Client: What is the target, and where is the site?

Consultant: It is an AraC family transcriptional regulator from an unclassified Novosphingobium. The site spans strands and loops, mixing hydrophobic side chains with polar and charged ones.

Client: The target sequence is: MRFDPELKGEIPAAADSVRGPWKRVVRAVLDLAGPEAQLVRHAETPWASVTFSGARHTIVLGFEGEQAMDAADLFIFALPDHEFTISGRLVADATIRAVDQNMQPSPRVQVEAELLVLDDV

The starting binder, a nanobody, is: QVQLQESGGGLVQAGGSLRLSCAVSGISVSRAFSYWYRQAPGKQRELVAIITKGGKTSYADSAKGRFTISRDNTKNTVYLQMDNLKPEDTAVYYCNALRRFDEYWGQGTQVTVSS

In silico complex, binder last:
Amino acid sequence: MRFDPELKGEIPAAADSVRGPWKRVVRAVLDLAGPEAQLVRHAETPWASVTFSGARHTIVLGFEGEQAMDAADLFIFALPDHEFTISGRLVADATIRAVDQNMQPSPRVQVEAELLVLDDV
Amino acid sequence: QVQLQESGGGLVQAGGSLRLSCAVSGISVSRAFSYWYRQAPGKQRELVAIITKGGKTSYADSAKGRFTISRDNTKNTVYLQMDNLKPEDTAVYYCNALRRFDEYWGQGTQVTVSS
């Protein structure tokens, strides 16, 4: 397995979003989704309860072309039951929030996932 | 409607054992992140034990080696087995669950450990 941060090499982007702890969460989700998945969007909103602190992560993945459709289906099926191992974080829940599907001119699926990620306890 | 109801608390001598039960309705314990939490009067709340959706467990240092969290998906119940109890374990014990982005609390059960 290659561990090379996707942002190595001074890629111009939203620098704070690409350097924060969220990168481990996004990488773990992409590892589950496989090489056919493309990151479309990531958002992180603080979340806290009496017991825990952490964040709600919204991750939208794109799957394009017939070869990616099986990968999308597998990701949708696997995410809710996947046990993530992310250093310093505990994933308390993962759900599929939305699936947006178009078949013309070629198959394309966007999958919106939501994760509750707690600071380590 | 989600409800968590603890039972099994009571008075026990130091060195003894208790098993707490948390009967859950309205959600499946197999789909929830469940935990036990305790609070003694005048003290901060303390996370005791966690069981993830996948069944992995984690314990506070104060509980390791003495307490065991488990669940029975058929009975939709979470358990806390507490062995070798000490007076310091005296507290109200709460069963809790996270499902999606909502945290659910039981009403608590008193555990009192006498020396």

Consultant: Numbering runs sequentially along each chain, not by an antibody scheme. All structures and binding changes here are computational predictions, not observations.

Client: The first candidate combines Tyr35Phe, Thr52Lys and Arg99His in the binder. Tyr35 rests on target Thr51 and Phe52, Thr52 hydrogen-bonds to target Glu83, and Arg99 grazes target Asp93.

Consultant: The set is predicted to be tolerated without gain, so the start stays. Phe35 keeps only target Phe52, Lys52 meets target Leu90, and His99 has no stable partner. Contacts gained and lost elsewhere may cancel out.

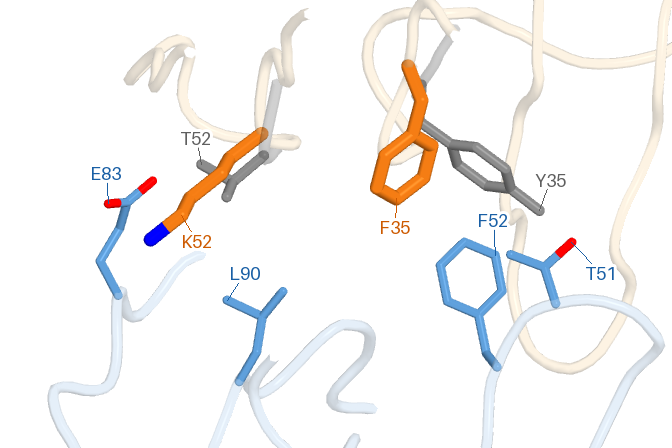
Tyr35Phe and Thr52Lys near target Thr51, Phe52, Glu83 and Leu90, with old side chains gray, new ones orange and target residues blue. Each close-up shows one of several predicted models, with close polar atoms joined by dashes; only those that persist from model to model count as bonds in the text.

Client: What about Arg31Leu, Phe33Tyr and Phe101Tyr? Arg31 forms a salt bridge with target Asp81. Phe33 lies against target Phe52, Leu90, Ala92 and Leu118, and Phe101 against target Arg56, Glu114, Leu115 and Leu116.

Consultant: Predicted affinity falls sharply, and no reliable binding arrangement emerges. Losing a charge pair or burying new hydroxyls could be responsible.

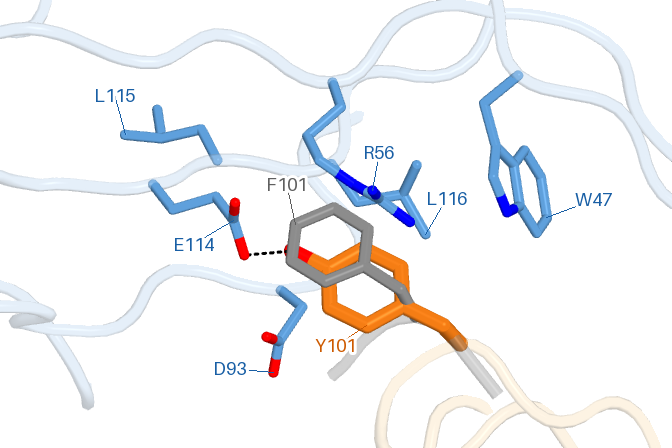
Phe101Tyr near target Trp47, Arg56, Glu114 and Leu116.

Client: And Tyr35Pro, Arg100Lys and Glu103Asp? Tyr35 touches target Thr51 and Phe52, Arg100's backbone hydrogen-bonds to target Asp93, and Glu103 bonds to target Ser49 and Thr51.

Consultant: This is computed to be strongly unfavorable, leaving the binder's placement uncertain. Proline may disrupt the binder's strand, though its effect is not isolated.

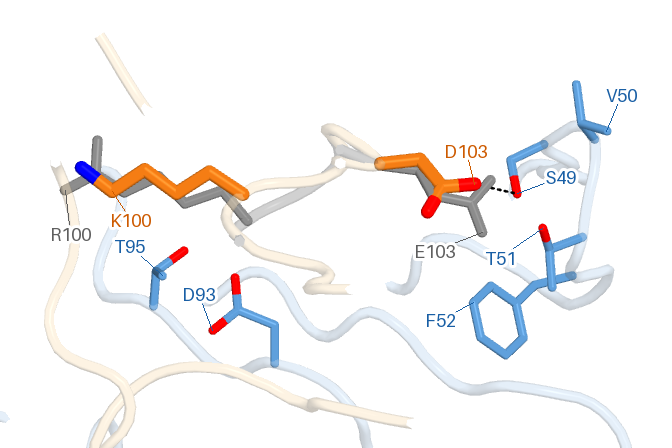
Glu103Asp and Arg100Lys near target Ser49, Thr51 and Asp93.

Client: What does Ser58Ile do? This CDR2 serine has no lasting target contact.

Consultant: It is predicted to be advantageous and gives the best design so far. Ile58 reaches target Leu90, and binder Phe101 adds contact with target Trp47. The larger, nonpolar side chain probably extends the hydrophobic interface.

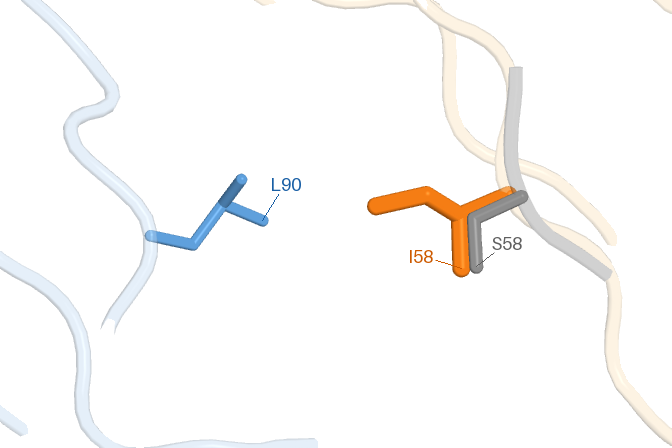
Ser58Ile beside target Leu90.

Client: With Ile58 kept, what of Tyr35Leu, Ile50Glu and Phe101Trp? Tyr35 and Ile50 both touch target Phe52, while Phe101 fits among target Trp47, Arg56 and residues 114 to 116.

Consultant: The candidate comes out far behind in the prediction, without a dependable complex. A charge beside target Phe52 or crowding from tryptophan could each be costly.

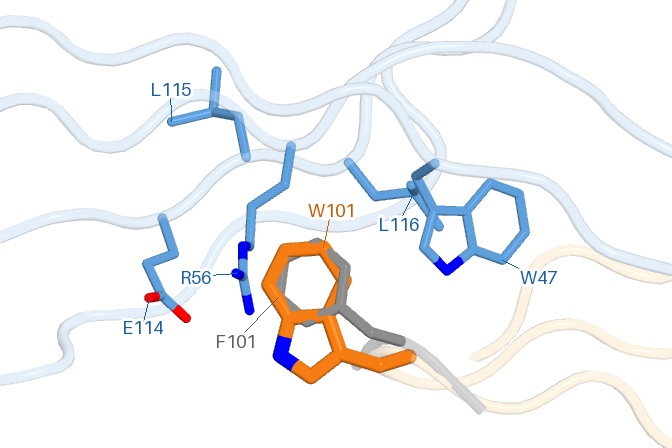
Phe101Trp among target Trp47, Arg56, Glu114, Leu115 and Leu116.

Client: How about Gly54Val, Lys56Gly and Ile58Thr in CDR2? Gly54's backbone bonds to target Glu83, which Lys56 brushes, and Ile58 touches target Leu90.

Consultant: Predicted affinity falls. Val54 leans on target Glu83, but the hydrogen bonds from binder positions 52 and 54 disappear, and neither Gly56 nor Thr58 holds a contact. Giving up the isoleucine plausibly contributes.

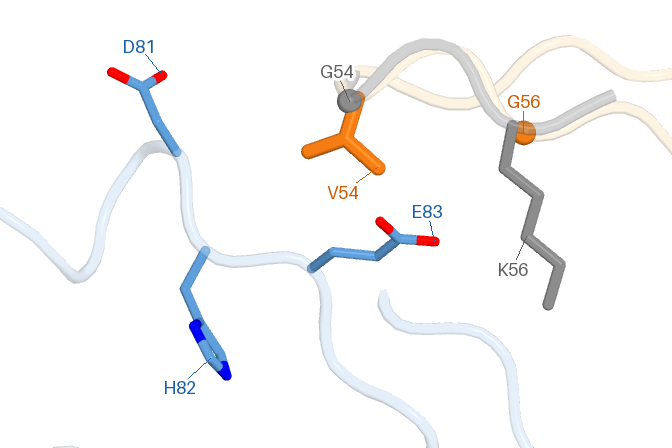
Gly54Val and Lys56Gly near target Asp81, His82 and Glu83.

Client: And Phe33Trp alone? That CDR1 ring sits on target Phe52, Leu90, Ala92 and Leu118.

Consultant: It is predicted to be severely damaging. Trp33 keeps these partners except Phe52, while CDR2 loses its hydrogen bonds to target Glu83 and the Ile58 contact with target Leu90. The bigger ring seems to displace the neighboring loop.

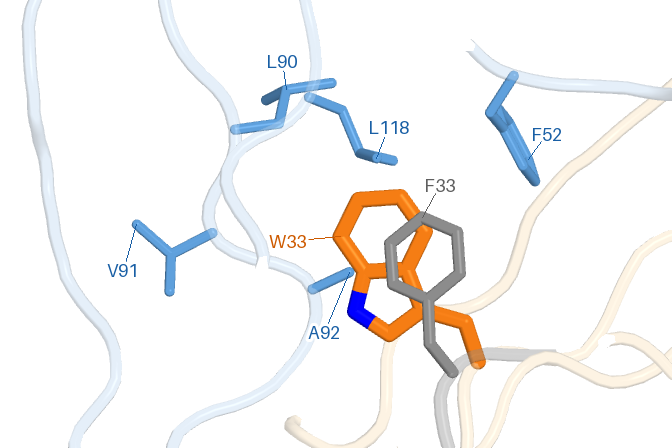
Phe33Trp against target Phe52, Leu90, Ala92 and Leu118.

Client: What about Glu103Asp by itself? This CDR3 glutamate hydrogen-bonds to target Ser49, Thr51 and the Val50 backbone.

Consultant: It is computed to be unfavorable. Asp103 holds only target Ser49. The charge is unchanged, but a side chain one carbon shorter apparently cannot reach the rest of that loop.

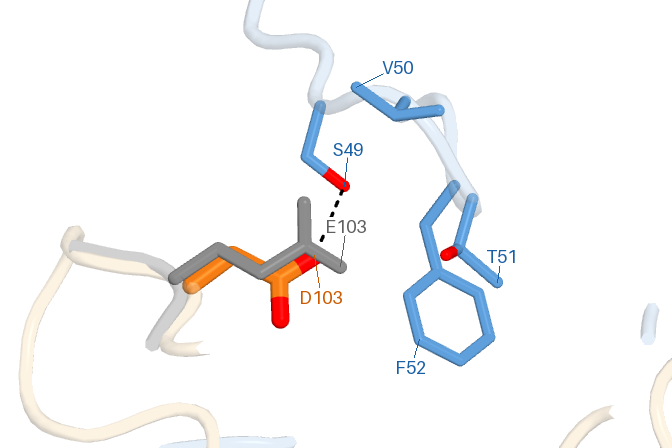
Glu103Asp beside target Ser49, Val50, Thr51 and Phe52.

Client: And Arg99His alone? In the best design so far, Arg99 of CDR3 forms a salt bridge with target Asp93.

Consultant: Predicted affinity is about level, and the mutation is not kept. His99 only skims target Asp93, suggesting that this bridge contributes little.

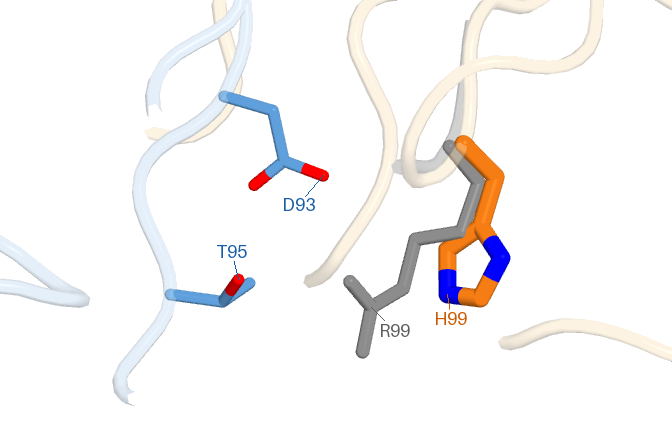
Arg99His near target Asp93 and Thr95.

Client: Consider Gly55Phe, Leu98Asn and Arg99Leu. Gly55 grazes target Glu83, Leu98 nestles against target Trp47, Phe52 and Leu118, and Arg99 pairs with target Asp93.

Consultant: Together they are computed to be highly unfavorable, with no trustworthy placement. A polar asparagine in hydrophobic surroundings is a plausible cause, but the three effects cannot be separated.

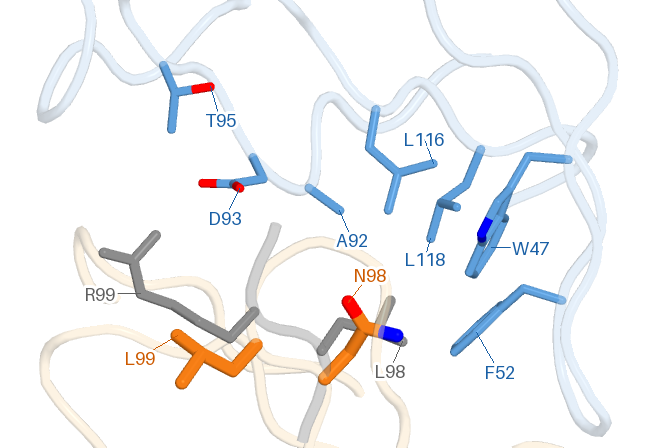
Leu98Asn and Arg99Leu near target Trp47, Phe52, Asp93 and Leu118.

Client: What does Phe33Tyr do alone, where the ring meets target Phe52, Leu90, Ala92 and Leu118?

Consultant: Predicted affinity falls steeply, and the complex is too uncertain to read contacts from. Only a hydroxyl is added, so this nonpolar patch probably lacks either room or a hydrogen-bond partner for it.

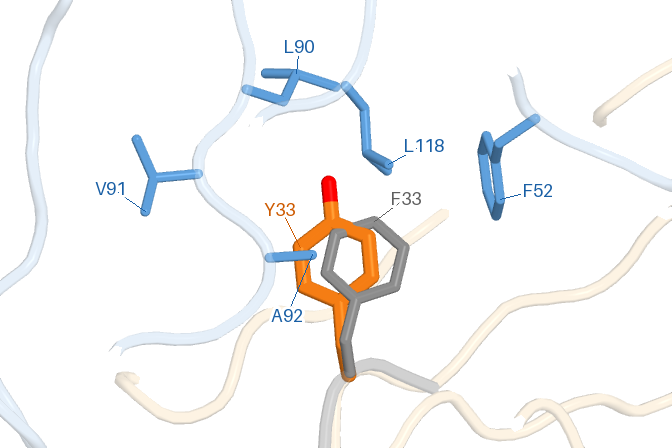
Phe33Tyr against target Phe52, Leu90, Ala92 and Leu118.

Client: And Arg100Asn? This CDR3 arginine bonds to target Asp93 through its backbone.

Consultant: It comes out behind in the prediction. That bond survives, but binder Leu98 loses target Leu118, Arg99 loses its salt bridge, and Phe101 loses its backbone bond to target Trp47. Asparagine may shift the loop's shape.

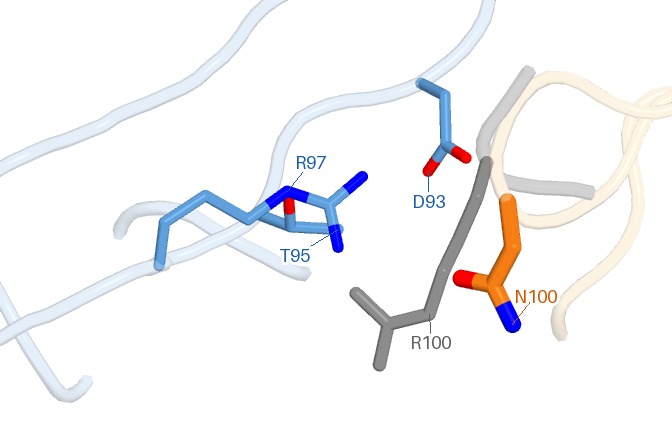
Arg100Asn near target Asp93, Thr95 and Arg97.

Client: How does Thr52Leu fare? The CDR2 threonine hydrogen-bonds to target Glu83.

Consultant: It is predicted to be damaging. Leu52 trades that bond for contact with target Leu90, while binder Leu98 and Phe101 lose packing against target Leu118 and Trp47, respectively. The tolerated Lys52 candidate also lacks the bond, so these indirect losses may matter more.

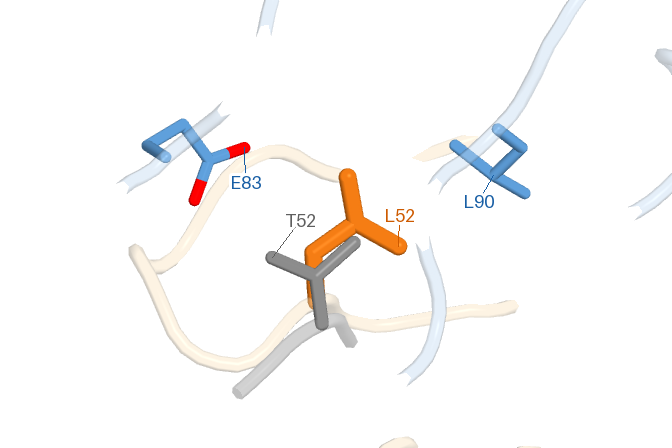
Thr52Leu near target Glu83 and Leu90.

Client: What about Arg100Gly, at the position whose backbone bonds to target Asp93?

Consultant: Predicted affinity rises, making this the best design so far. Gly100 keeps the bond, although binder Arg99 loses its salt bridge. The contacts do not explain the gain; perhaps glycine allows a backbone shape that arginine and asparagine adopt less easily.

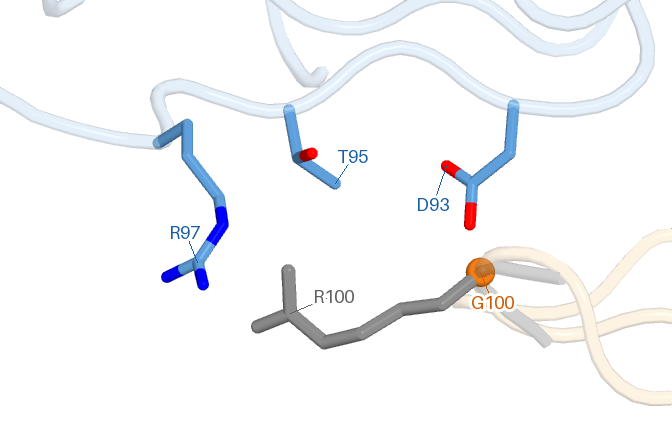
Arg100Gly near target Asp93, Thr95 and Arg97.

Client: With Ile58 and Gly100 in place, what of Ser28Ala, Gly54Pro and Arg99Tyr? Ser28 has no regular partner, Gly54's backbone bonds to target Glu83, and Arg99 now just brushes target Asp93.

Consultant: The trio is computed to be favorable and is carried forward. Pro54 lies along target Asp81, His82 and Glu83. Binder Lys53 gains a bond to the target Ala94 backbone and Lys56 settles against target Glu83, though the Arg31 salt bridge and Thr52 hydrogen bond go. Ala28 and Tyr99 make no stable contact, so proline shaping CDR2 is a reasonable but unproven explanation.

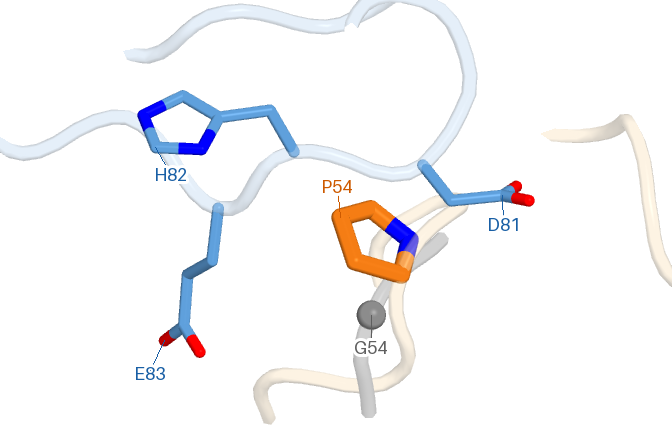
Gly54Pro beside target Asp81, His82 and Glu83.

Client: From there, what about Tyr35Asn, Pro54Val and Lys56Ile? Tyr35 covers target Thr51 and Phe52, Pro54 spans target residues 81 to 83, and Lys56 touches target Glu83.

Consultant: This candidate comes out behind in the prediction. Asn35 scarcely reaches target Phe52, which binder Leu47 also loses. Val54 retains only target Asp81, while Ile56 stays on target Glu83. Thinner packing on both target loops is the likely cost.

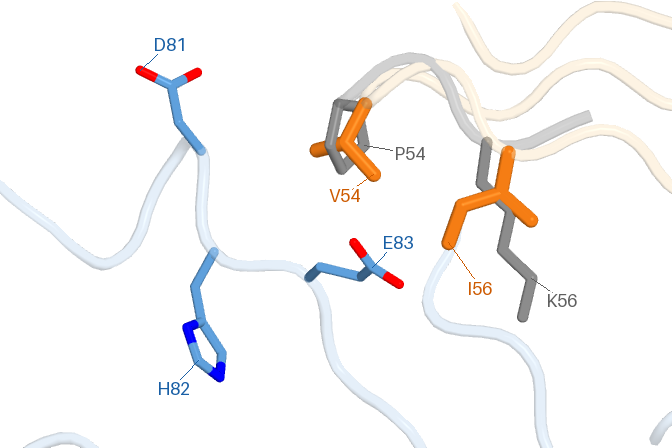
Pro54Val and Lys56Ile near target Asp81, His82 and Glu83.

Client: And Thr52Ile, Leu98Val and Phe101Ser? Thr52 lightly touches target Leu90, Leu98 meets target Trp47, Phe52 and Leu118, and Phe101 contacts target Trp47, Arg56 and residues 114 to 116.

Consultant: They are predicted to be very damaging, and no convincing complex results. Shrinking both CDR3 side chains probably removes much hydrophobic contact, though Ile52 may contribute.

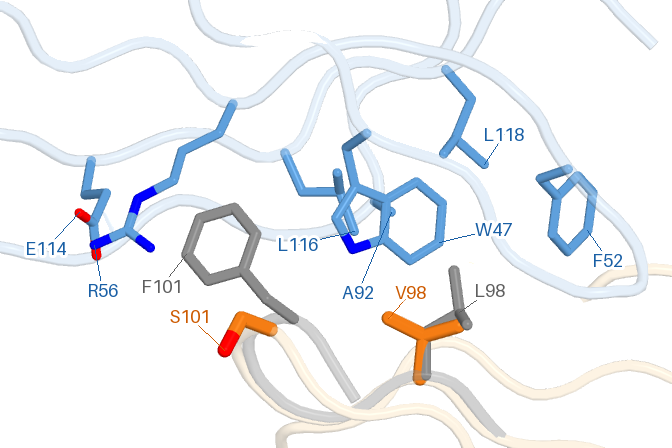
Phe101Ser and Leu98Val, overlaid on the earlier design's pose, near target Trp47, Phe52, Arg56, Leu116 and Leu118.

Client: Which design is best overall?

Consultant: The one carrying Ser28Ala, Gly54Pro, Ser58Ile, Arg99Tyr and Arg100Gly. It comes out far ahead of the start in the prediction, with a confidently modelled interface.

Its sequence is: QVQLQESGGGLVQAGGSLRLSCAVSGIAVSRAFSYWYRQAPGKQRELVAIITKPGKTIYADSAKGRFTISRDNTKNTVYLQMDNLKPEDTAVYYCNALYGFDEYWGQGTQVTVSS

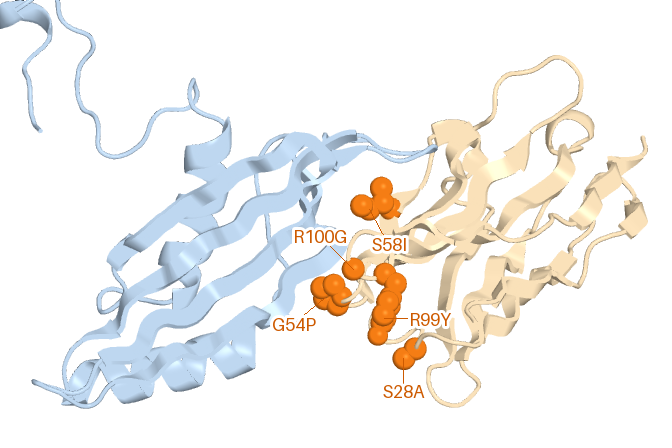
The final complex, with the target pale blue, the binder pale orange and side chains that differ from the start as orange spheres.

Client: So what does this target want from a binder?

Consultant: The predictions favor a closely fitted hydrophobic center. Single mutations support phenylalanine at binder position 33 against target Phe52, Leu90, Ala92 and Leu118, and isoleucine at 58 beside target Leu90. Around that center, they support glutamate at 103 to reach the target's Ser49 to Thr51 loop, and glycine at 100, where the backbone makes the contact.

Combined mutations suggest, less firmly, keeping an aromatic ring at binder position 35, proline at 54, leucine at 98 and phenylalanine at 101. Binder Lys53 pairs with target Asp93 but is never varied, while position 99 appears permissive.

The predictions disfavor extra bulk or a hydroxyl at binder position 33, a shorter acid at 103, leucine at 52 and asparagine at 100, along with combinations that put smaller or polar side chains against target Trp47 and Phe52.